Binder design against an SCP-2 sterol transfer family protein

A methionine near the end of a short helix was the most distinctive residue of the site on this target, an SCP-2 sterol transfer family protein from Larsenimonas. Beside it lay a loop histidine and a patch of leucines, valines and a phenylalanine, with arginines around the edge. The binder was a helical miniprotein of 87 residues. Every structure and every conclusion about binding here came from computational prediction, and none from measurement.

Target sequence: MKLRFVLWMLGQLLKRAWRRQPEFRDAVAEKGPLHFGIGLEDLSVARHYHLHADGVEAGEGLPISTQLELRFRDADAAVAFLKRPSPRHFREALMSHRLRVVGDVARLDTLQALLRYLRR

Starting binder sequence: MSEADREAEREADRLDEELSKEVLDAKSMKEYVKKVMEFLEKQKGVSPKTKALVAKRYFYYGTFFGGEFDDPKAKEKFKRYLEKLAA

Predicted structure:
Amino acid sequence: MKLRFVLWMLGQLLKRAWRRQPEFRDAVAEKGPLHFGIGLEDLSVARHYHLHADGVEAGEGLPISTQLELRFRDADAAVAFLKRPSPRHFREALMSHRLRVVGDVARLDTLQALLRYLRR
Amino acid sequence: MSEADREAEREADRLDEELSKEVLDAKSMKEYVKKVMEFLEKQKGVSPKTKALVAKRYFYYGTFFGGEFDDPKAKEKFKRYLEKLAA
């Protein structure tokens, strides 16, 4: 429940940013498209997000078309990171194997650039 | 994905288990970059493709969201290392 809500809220924040921020729309058009996902390693809870020139979509699961996936070992690890995301917490989760990055790691740059708009 | 790509991914996963422990307590981007480069240069019997893949992974891991590791000089040094391995 808690992780599902956090992942759903991320989708809402991305959609709001796309609607309200012309600069976010421009950044998505320039740097995207970006199709990424976040979930548990066993996929019992997972969502994907597609940022593209025509808008933002989100859904359940991690489809094969995702470019980049953040897979957490368990829900506690996922919630702990997503509530207080920071470069230090990201590296600690990765280096302790509580988080695994699957797919095209270069897309992390795009993800970082686009997620900055959610702090507004 | 080619068979060579799949082999490099498997080798990279093996090295990731060791390298993550080496960099876990790095306190700066400079120290992080140094540890990654030294680790990879010590590897014997590892293909250039695998070294490039591991270096690419750790570059993006270390620069994600910047923060306390935001060090443009160290980041540029690491980027040049990636280019050297890819050549």
């Amino acid at each position: 429940m808690k992780l599902r809500f956090v992942l759903w809220m991320l989708g809402q924040l991305l959609k709001r940013a796309w609607r309200r921020q012309p600069e976010f729309r421009d950044a998505v058009a320039e740097k995207g498209p970006l199709h990424f996902g976040i979930g548990l390693e066993d996929l019992s809870v997972a969502r994907h997000y597609h940022l593209h020139a025509d808008g933002v979509e989100a859904g359940e699961g991690l489809p094969i078309s995702t470019q980049l996936e953040l897979r957490f070992r368990d829900a506690d690890a996922a919630v702990a990171f997503l509530k207080r995301p920071s470069p230090r917490h990201f590296r600690e989760a990765l280096m302790s194997h509580r988080l695994r990055v699957v797919g095209d790691v270069a897309r992390l740059d795009t993800l970082q650039a686009l997620l900055r708009y959610l702090r507004r | 994905m080619s068979e060579a790509d799949r082999e490099a991914e498997r080798e990279a996963d093996r090295l990731d288990e060791e390298l993550s422990k080496e960099v876990l307590d790095a306190k700066s981007m400079k120290e992080y970059v140094k540890k990654v480069m030294e680790f990879l240069e010590k590897q014997k019997g590892v293909s250039p493709k695998t070294k490039a893949l591991v270096a690419k992974r750790y570059f993006y891991y270390g620069t994600f969201f910047g923060g306390e590791f935001d060090d443009p000089k160290a980041k540029e040094k690491f980027k040049r290392y990636l280019e050297k391995l890819a050549a």

At the start, the binder's S20, V23 and L24 in the first helix and Y58 in the third surrounded that methionine, the target's M95. The binder's K56, Y60 and Y61 met the surface around the target's V105 and L108. In the following binder loop, F64 lay on a largely hydrophobic patch, while E68 and F69 engaged the target's R91. Each design was compared with the parent sequence, meaning the best one up to that point, and replacements always refer to the binder.

The first design was T63→A + G66→N. T63, in the third helix, had brushed the target's D109 and Q112, and the loop residue G66 had brushed P87. The pair was predicted to diminish binding and was dropped. No reliable pose emerged. Losing a glycine may have restricted the loop, but the threonine's share in the result could not be separated.

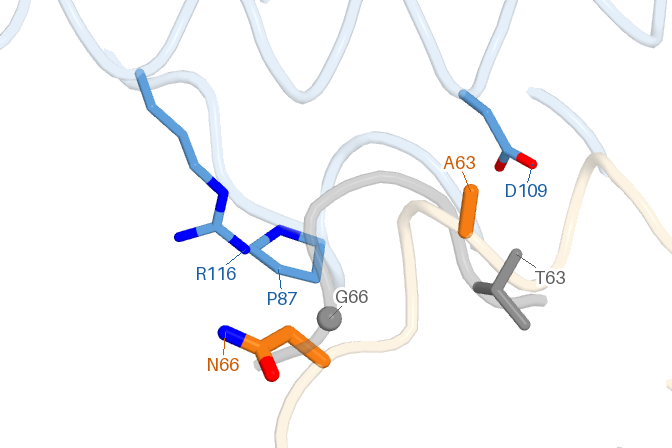
T63→A + G66→N near the target's P87, D109 and R116, with old side chains in gray, new ones in orange and target residues in blue. Dashes in these pictures mark polar contacts in a single prediction; the description keeps to bonds found in a majority of the models.

In E17→Q + F64→Y, the first-helix glutamate had only grazed the target's H97, whereas the phenylalanine had rested against F90, L108, L111 and Q112. This design ranked higher and became the parent sequence. Q17 now lay against H97, while Y64 kept just a light touch on Q112. A neutral amide may have suited the histidine's surroundings, but neither replacement was tested alone, and the thinner contact at position 64 did not explain the gain.

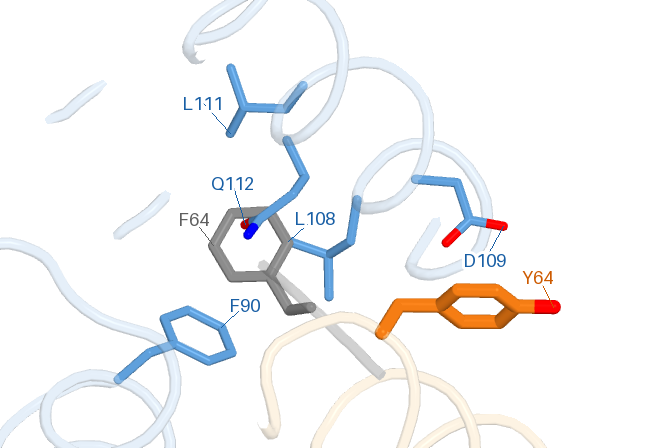
F64→Y beside the target's F90, L108, D109, L111 and Q112.

S20→F replaced the serine that sat against the target's M95 and hydrogen-bonded to H97. The modelled interaction got much weaker, and the serine stayed. The variant could not be placed with confidence. Phenylalanine had no hydroxyl to offer the histidine, and its ring was probably also too large for the space.

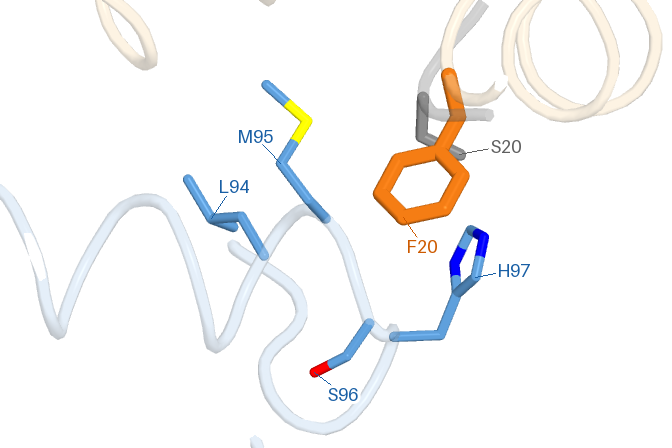
S20→F beside the target's L94, M95, S96 and H97.

A26→Y + F69→D altered two loop residues that met the target's R91, A26 through a backbone hydrogen bond and F69 through packing. The result was far inferior by the score and was set aside. It had no dependable pose. Although aspartate can pair with arginine, it could not supply the broad face of a phenyl ring, and the bulky tyrosine may have caused trouble of its own.

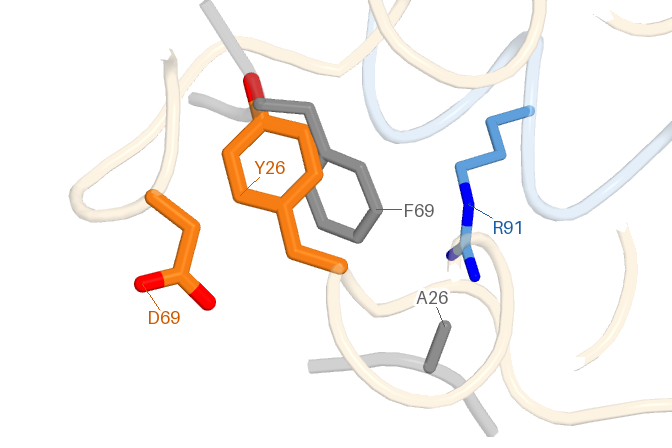
A26→Y + F69→D near the target's R91, with the variant laid onto the earlier design's pose.

R57→F changed a third-helix arginine that had made only glancing contact with the target's V105. It was a much poorer predicted binder, so R57 was retained. No trustworthy complex was obtained. So light a contact did not account for the loss, though the arginine may have supported the binder's own fold.

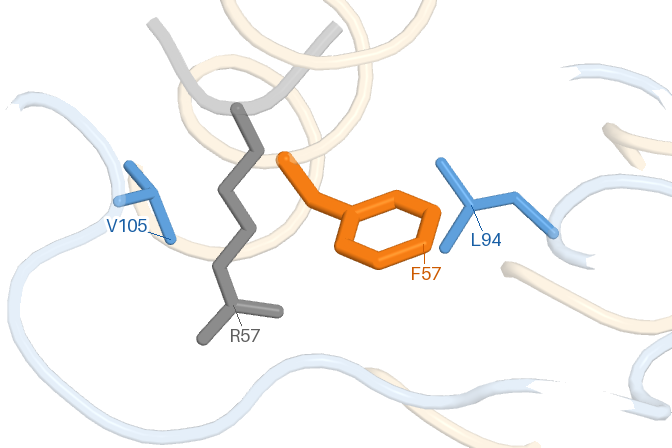
R57→F near the target's L94 and V105.

F65→W enlarged a loop aromatic that leaned on the target's Q112. The ranking was essentially unchanged, and the parent sequence stood. Tryptophan leaned on the same glutamine, which suggested that extra ring area found nothing more to use there.

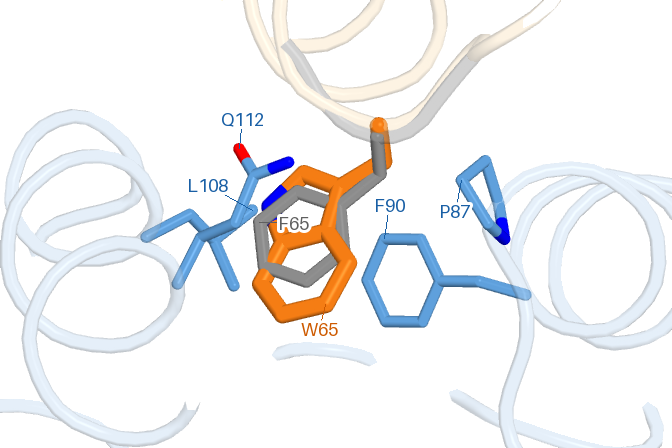
F65→W with the target's P87, F90, L108 and Q112.

F69→I put a branched aliphatic side chain in place of the ring lying against the target's R91. This design ranked lower and was not kept. I69 made no lasting contact with the target, and a new salt bridge from the binder's K56 to the target's D104 did not make up the difference. The shorter isoleucine probably could not cover the arginine as the flat ring had.

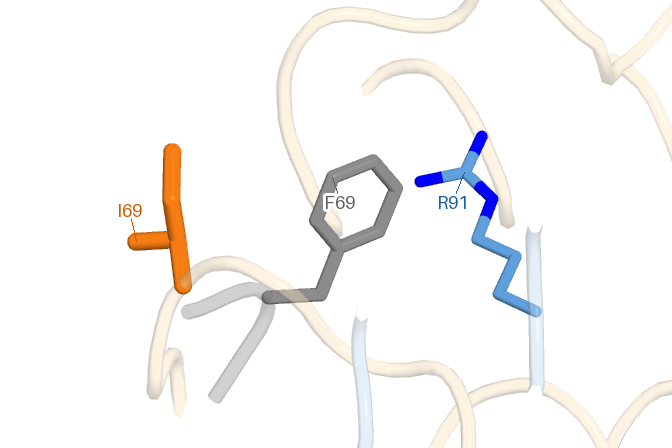
F69→I beside the target's R91.

Next came L24→K + E68→D. L24 had packed against the target's M95 and made a backbone hydrogen bond to R91, while the loop residue E68 at this stage just reached R88. Together the replacements were predicted to boost binding, and both were carried forward. K24 still lay on M95, without the backbone bond, and D68 remained in light contact with R88. Lysine's carbon chain could plausibly do the leucine's packing while presenting a charge to water, but the contacts did not show which replacement helped.

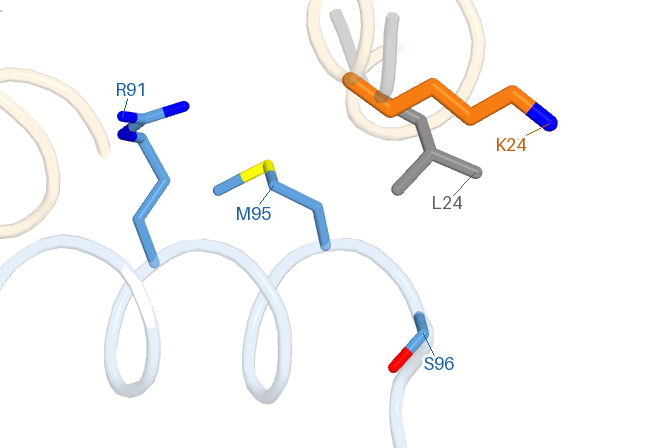
L24→K near the target's R91, M95 and S96.

Y61→I + F65→Y exchanged the third-helix tyrosine that covered the target's L94, V101 and L108, along with the phenylalanine that now rested on R91. The design ranked far lower and was discarded. Its position on the target was left uncertain. Since position 65 had tolerated tryptophan, the likelier cause was that isoleucine could not span the hydrophobic surface under Y61, though the pairing left this unproven.

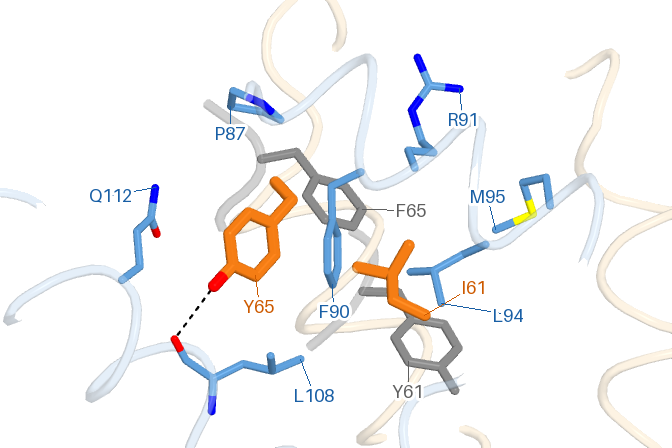
Y61→I + F65→Y among the target's P87, F90, R91, L94, M95, L108 and Q112.

F65→D put a small acid in place of that same ring on the target's R91. The modelled interaction got much stronger, making this the new parent sequence. D65 touched the target's R116, though only lightly. That contact alone seemed too small for the gain, but a negative charge probably suited this arginine-rich edge better than an aromatic ring did.

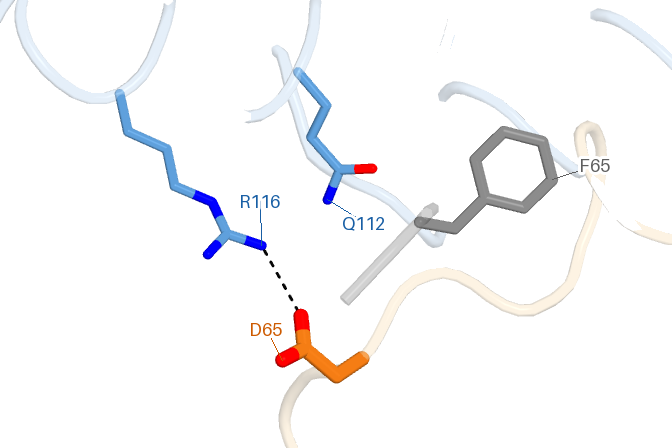
F65→D near the target's Q112 and R116, with the old binder laid onto the new pose.

In V23→G + Y64→M, the first-helix valine had been skimming the target's M95, and the tyrosine had by now settled against P87, F90 and Q112. This was a far poorer predicted binder, and neither replacement was kept. G23 still skimmed M95, and M64 held F90 and Q112 but lost P87. Glycine may have loosened the helix, or methionine may have filled the patch less well than a ring.

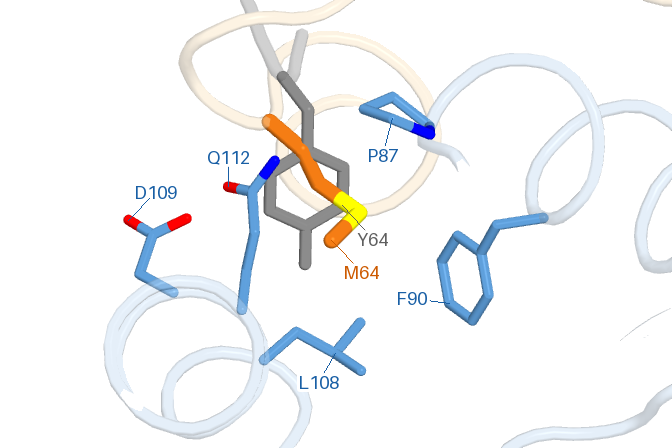
Y64→M with the target's P87, F90, L108, D109 and Q112.

S20→A removed just the hydroxyl from the serine that touched the target's M95 and bonded to H97. It was predicted to diminish binding sharply, and S20 again stayed. No credible pose was found. Alanine was small and well suited to a helix, so crowding was an unlikely cause. Taken with the phenylalanine result, this pointed to the hydrogen bond with H97 as what the position needed.

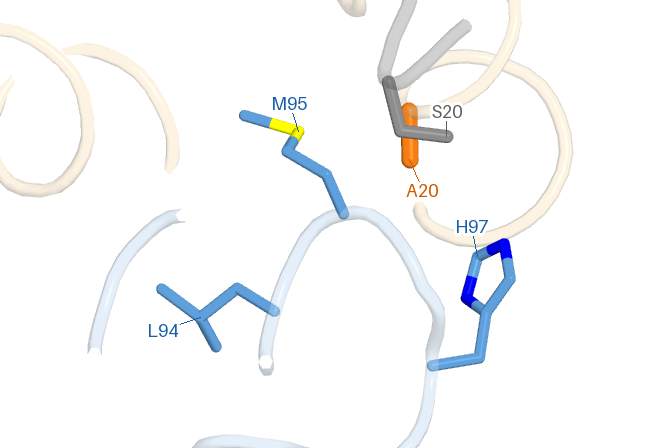
S20→A beside the target's L94, M95 and H97.

D16→N + G62→T involved two helical residues at the fringe of the interface, D16 grazing the target's H97 and G62 grazing R91. By the score it was greatly inferior, which left the parent sequence in place. The prediction did not settle on a convincing complex. Threonine may have crowded a spot that fitted only glycine, or the aspartate's charge may have mattered, but these faint contacts could not distinguish the two.

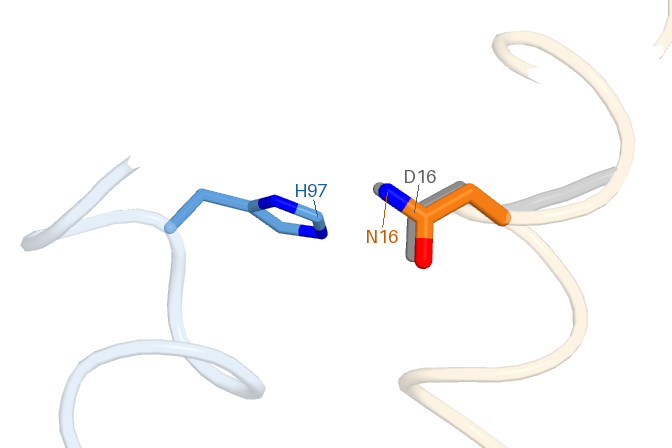
D16→N near the target's H97, with the variant laid onto the earlier design's pose.

Y60→L replaced the third-helix tyrosine that stretched across the target's V105, A106, L108 and D109. The design ranked much lower and went no further. It lacked a reliable pose. Leucine kept the hydrophobic character, but presumably missed the reach and polar tip that suited a surface running from a valine to an aspartate.

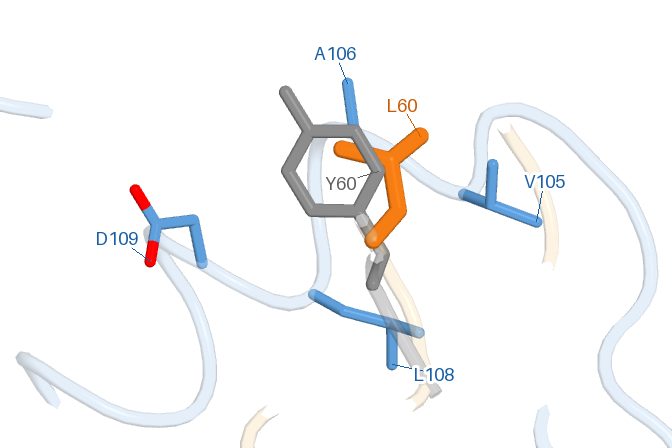
Y60→L against the target's V105, A106, L108 and D109, with the variant laid onto the earlier design's pose.

F69→Y added a hydroxyl to the ring on the target's R91. The modelled interaction became far weaker, so phenylalanine was retained. Y69 still lay against R91, and the contacts therefore gave no explanation. Together with the isoleucine and aspartate designs, the result suggested a preference for a plain phenyl ring.

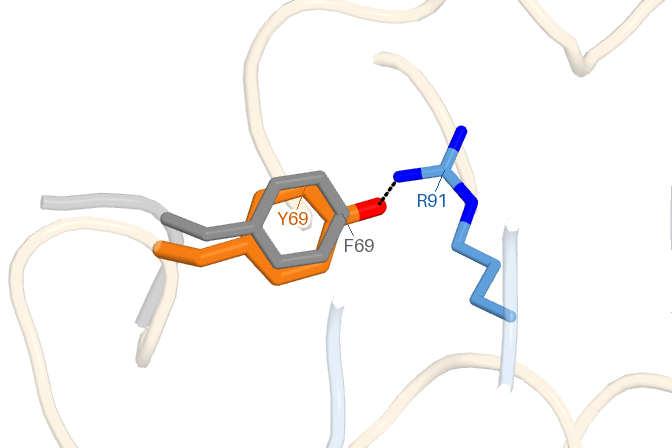
F69→Y beside the target's R91.

M29→F changed a second-helix methionine that had no persistent contact with the target. The design was superior by the score and was adopted. F29 also stayed clear of the target, but contacts shifted elsewhere. The binder's Y61 regained a contact with the target's L108 that had lapsed, and D65 gained packing on P87 and a salt bridge to R119, while Y64 left P87. The ring may have acted indirectly, by adjusting how the binder's helices and loop sat together.

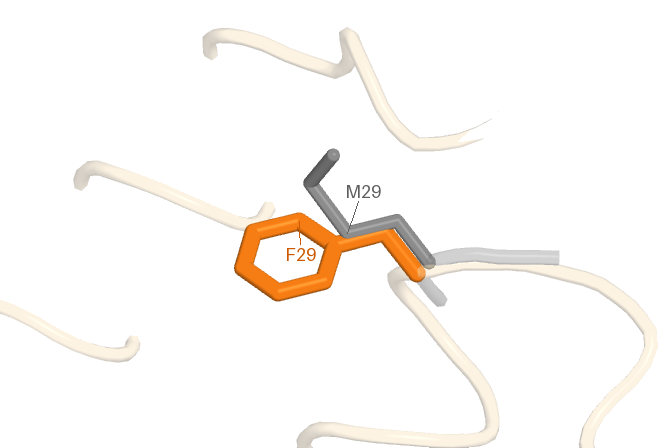
M29→F, with no target residue close enough to be drawn.

That design was the best overall, a far better predicted binder than the start, with a confidently modelled interface. It carried E17→Q + L24→K + M29→F + F64→Y + F65→D + E68→D.

Final binder sequence: MSEADREAEREADRLDQELSKEVKDAKSFKEYVKKVMEFLEKQKGVSPKTKALVAKRYFYYGTYDGGDFDDPKAKEKFKRYLEKLAA

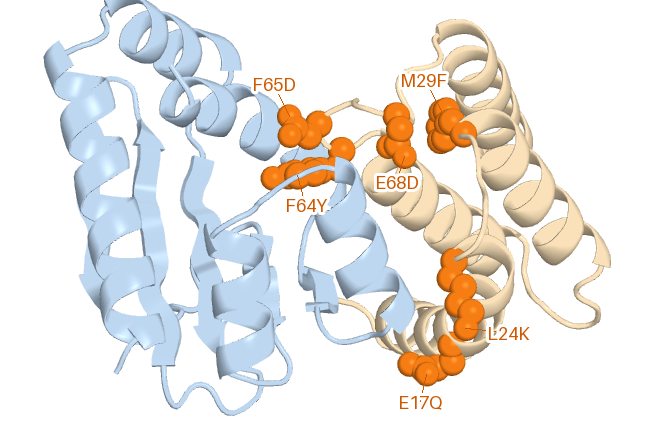
The whole final complex, with the target in pale blue, the binder in pale orange and the side chains that differ from the start as orange spheres.

Taken together, the predictions favored a binder that enclosed the target's M95 with nonpolar surface, supplied here by V23, Y58 and the stem of K24. At the target's H97 they favored a small hydrogen-bonding side chain, S20, with Q17 packed alongside. The target's hydrophobic patch was best served by aromatic rings, with Y60 on V105, A106 and D109, Y61 on L94, V101 and L108, and Y64 on F90, L108 and Q112. Of these, only Y60 was tested by a lone replacement.

Along the arginine-rich edge, the predictions favored acids in particular places. In the final model the binder's D65 formed salt bridges with the target's R116 and R119, and D68 formed one with R91, against which the binder's F69 also packed. The changes to avoid were removing the hydroxyl at binder position 20, trading the interface tyrosines for aliphatic side chains, altering F69 and putting phenylalanine in place of R57. Designs that replaced G62 or G66 also ranked lower, though always with a second replacement present.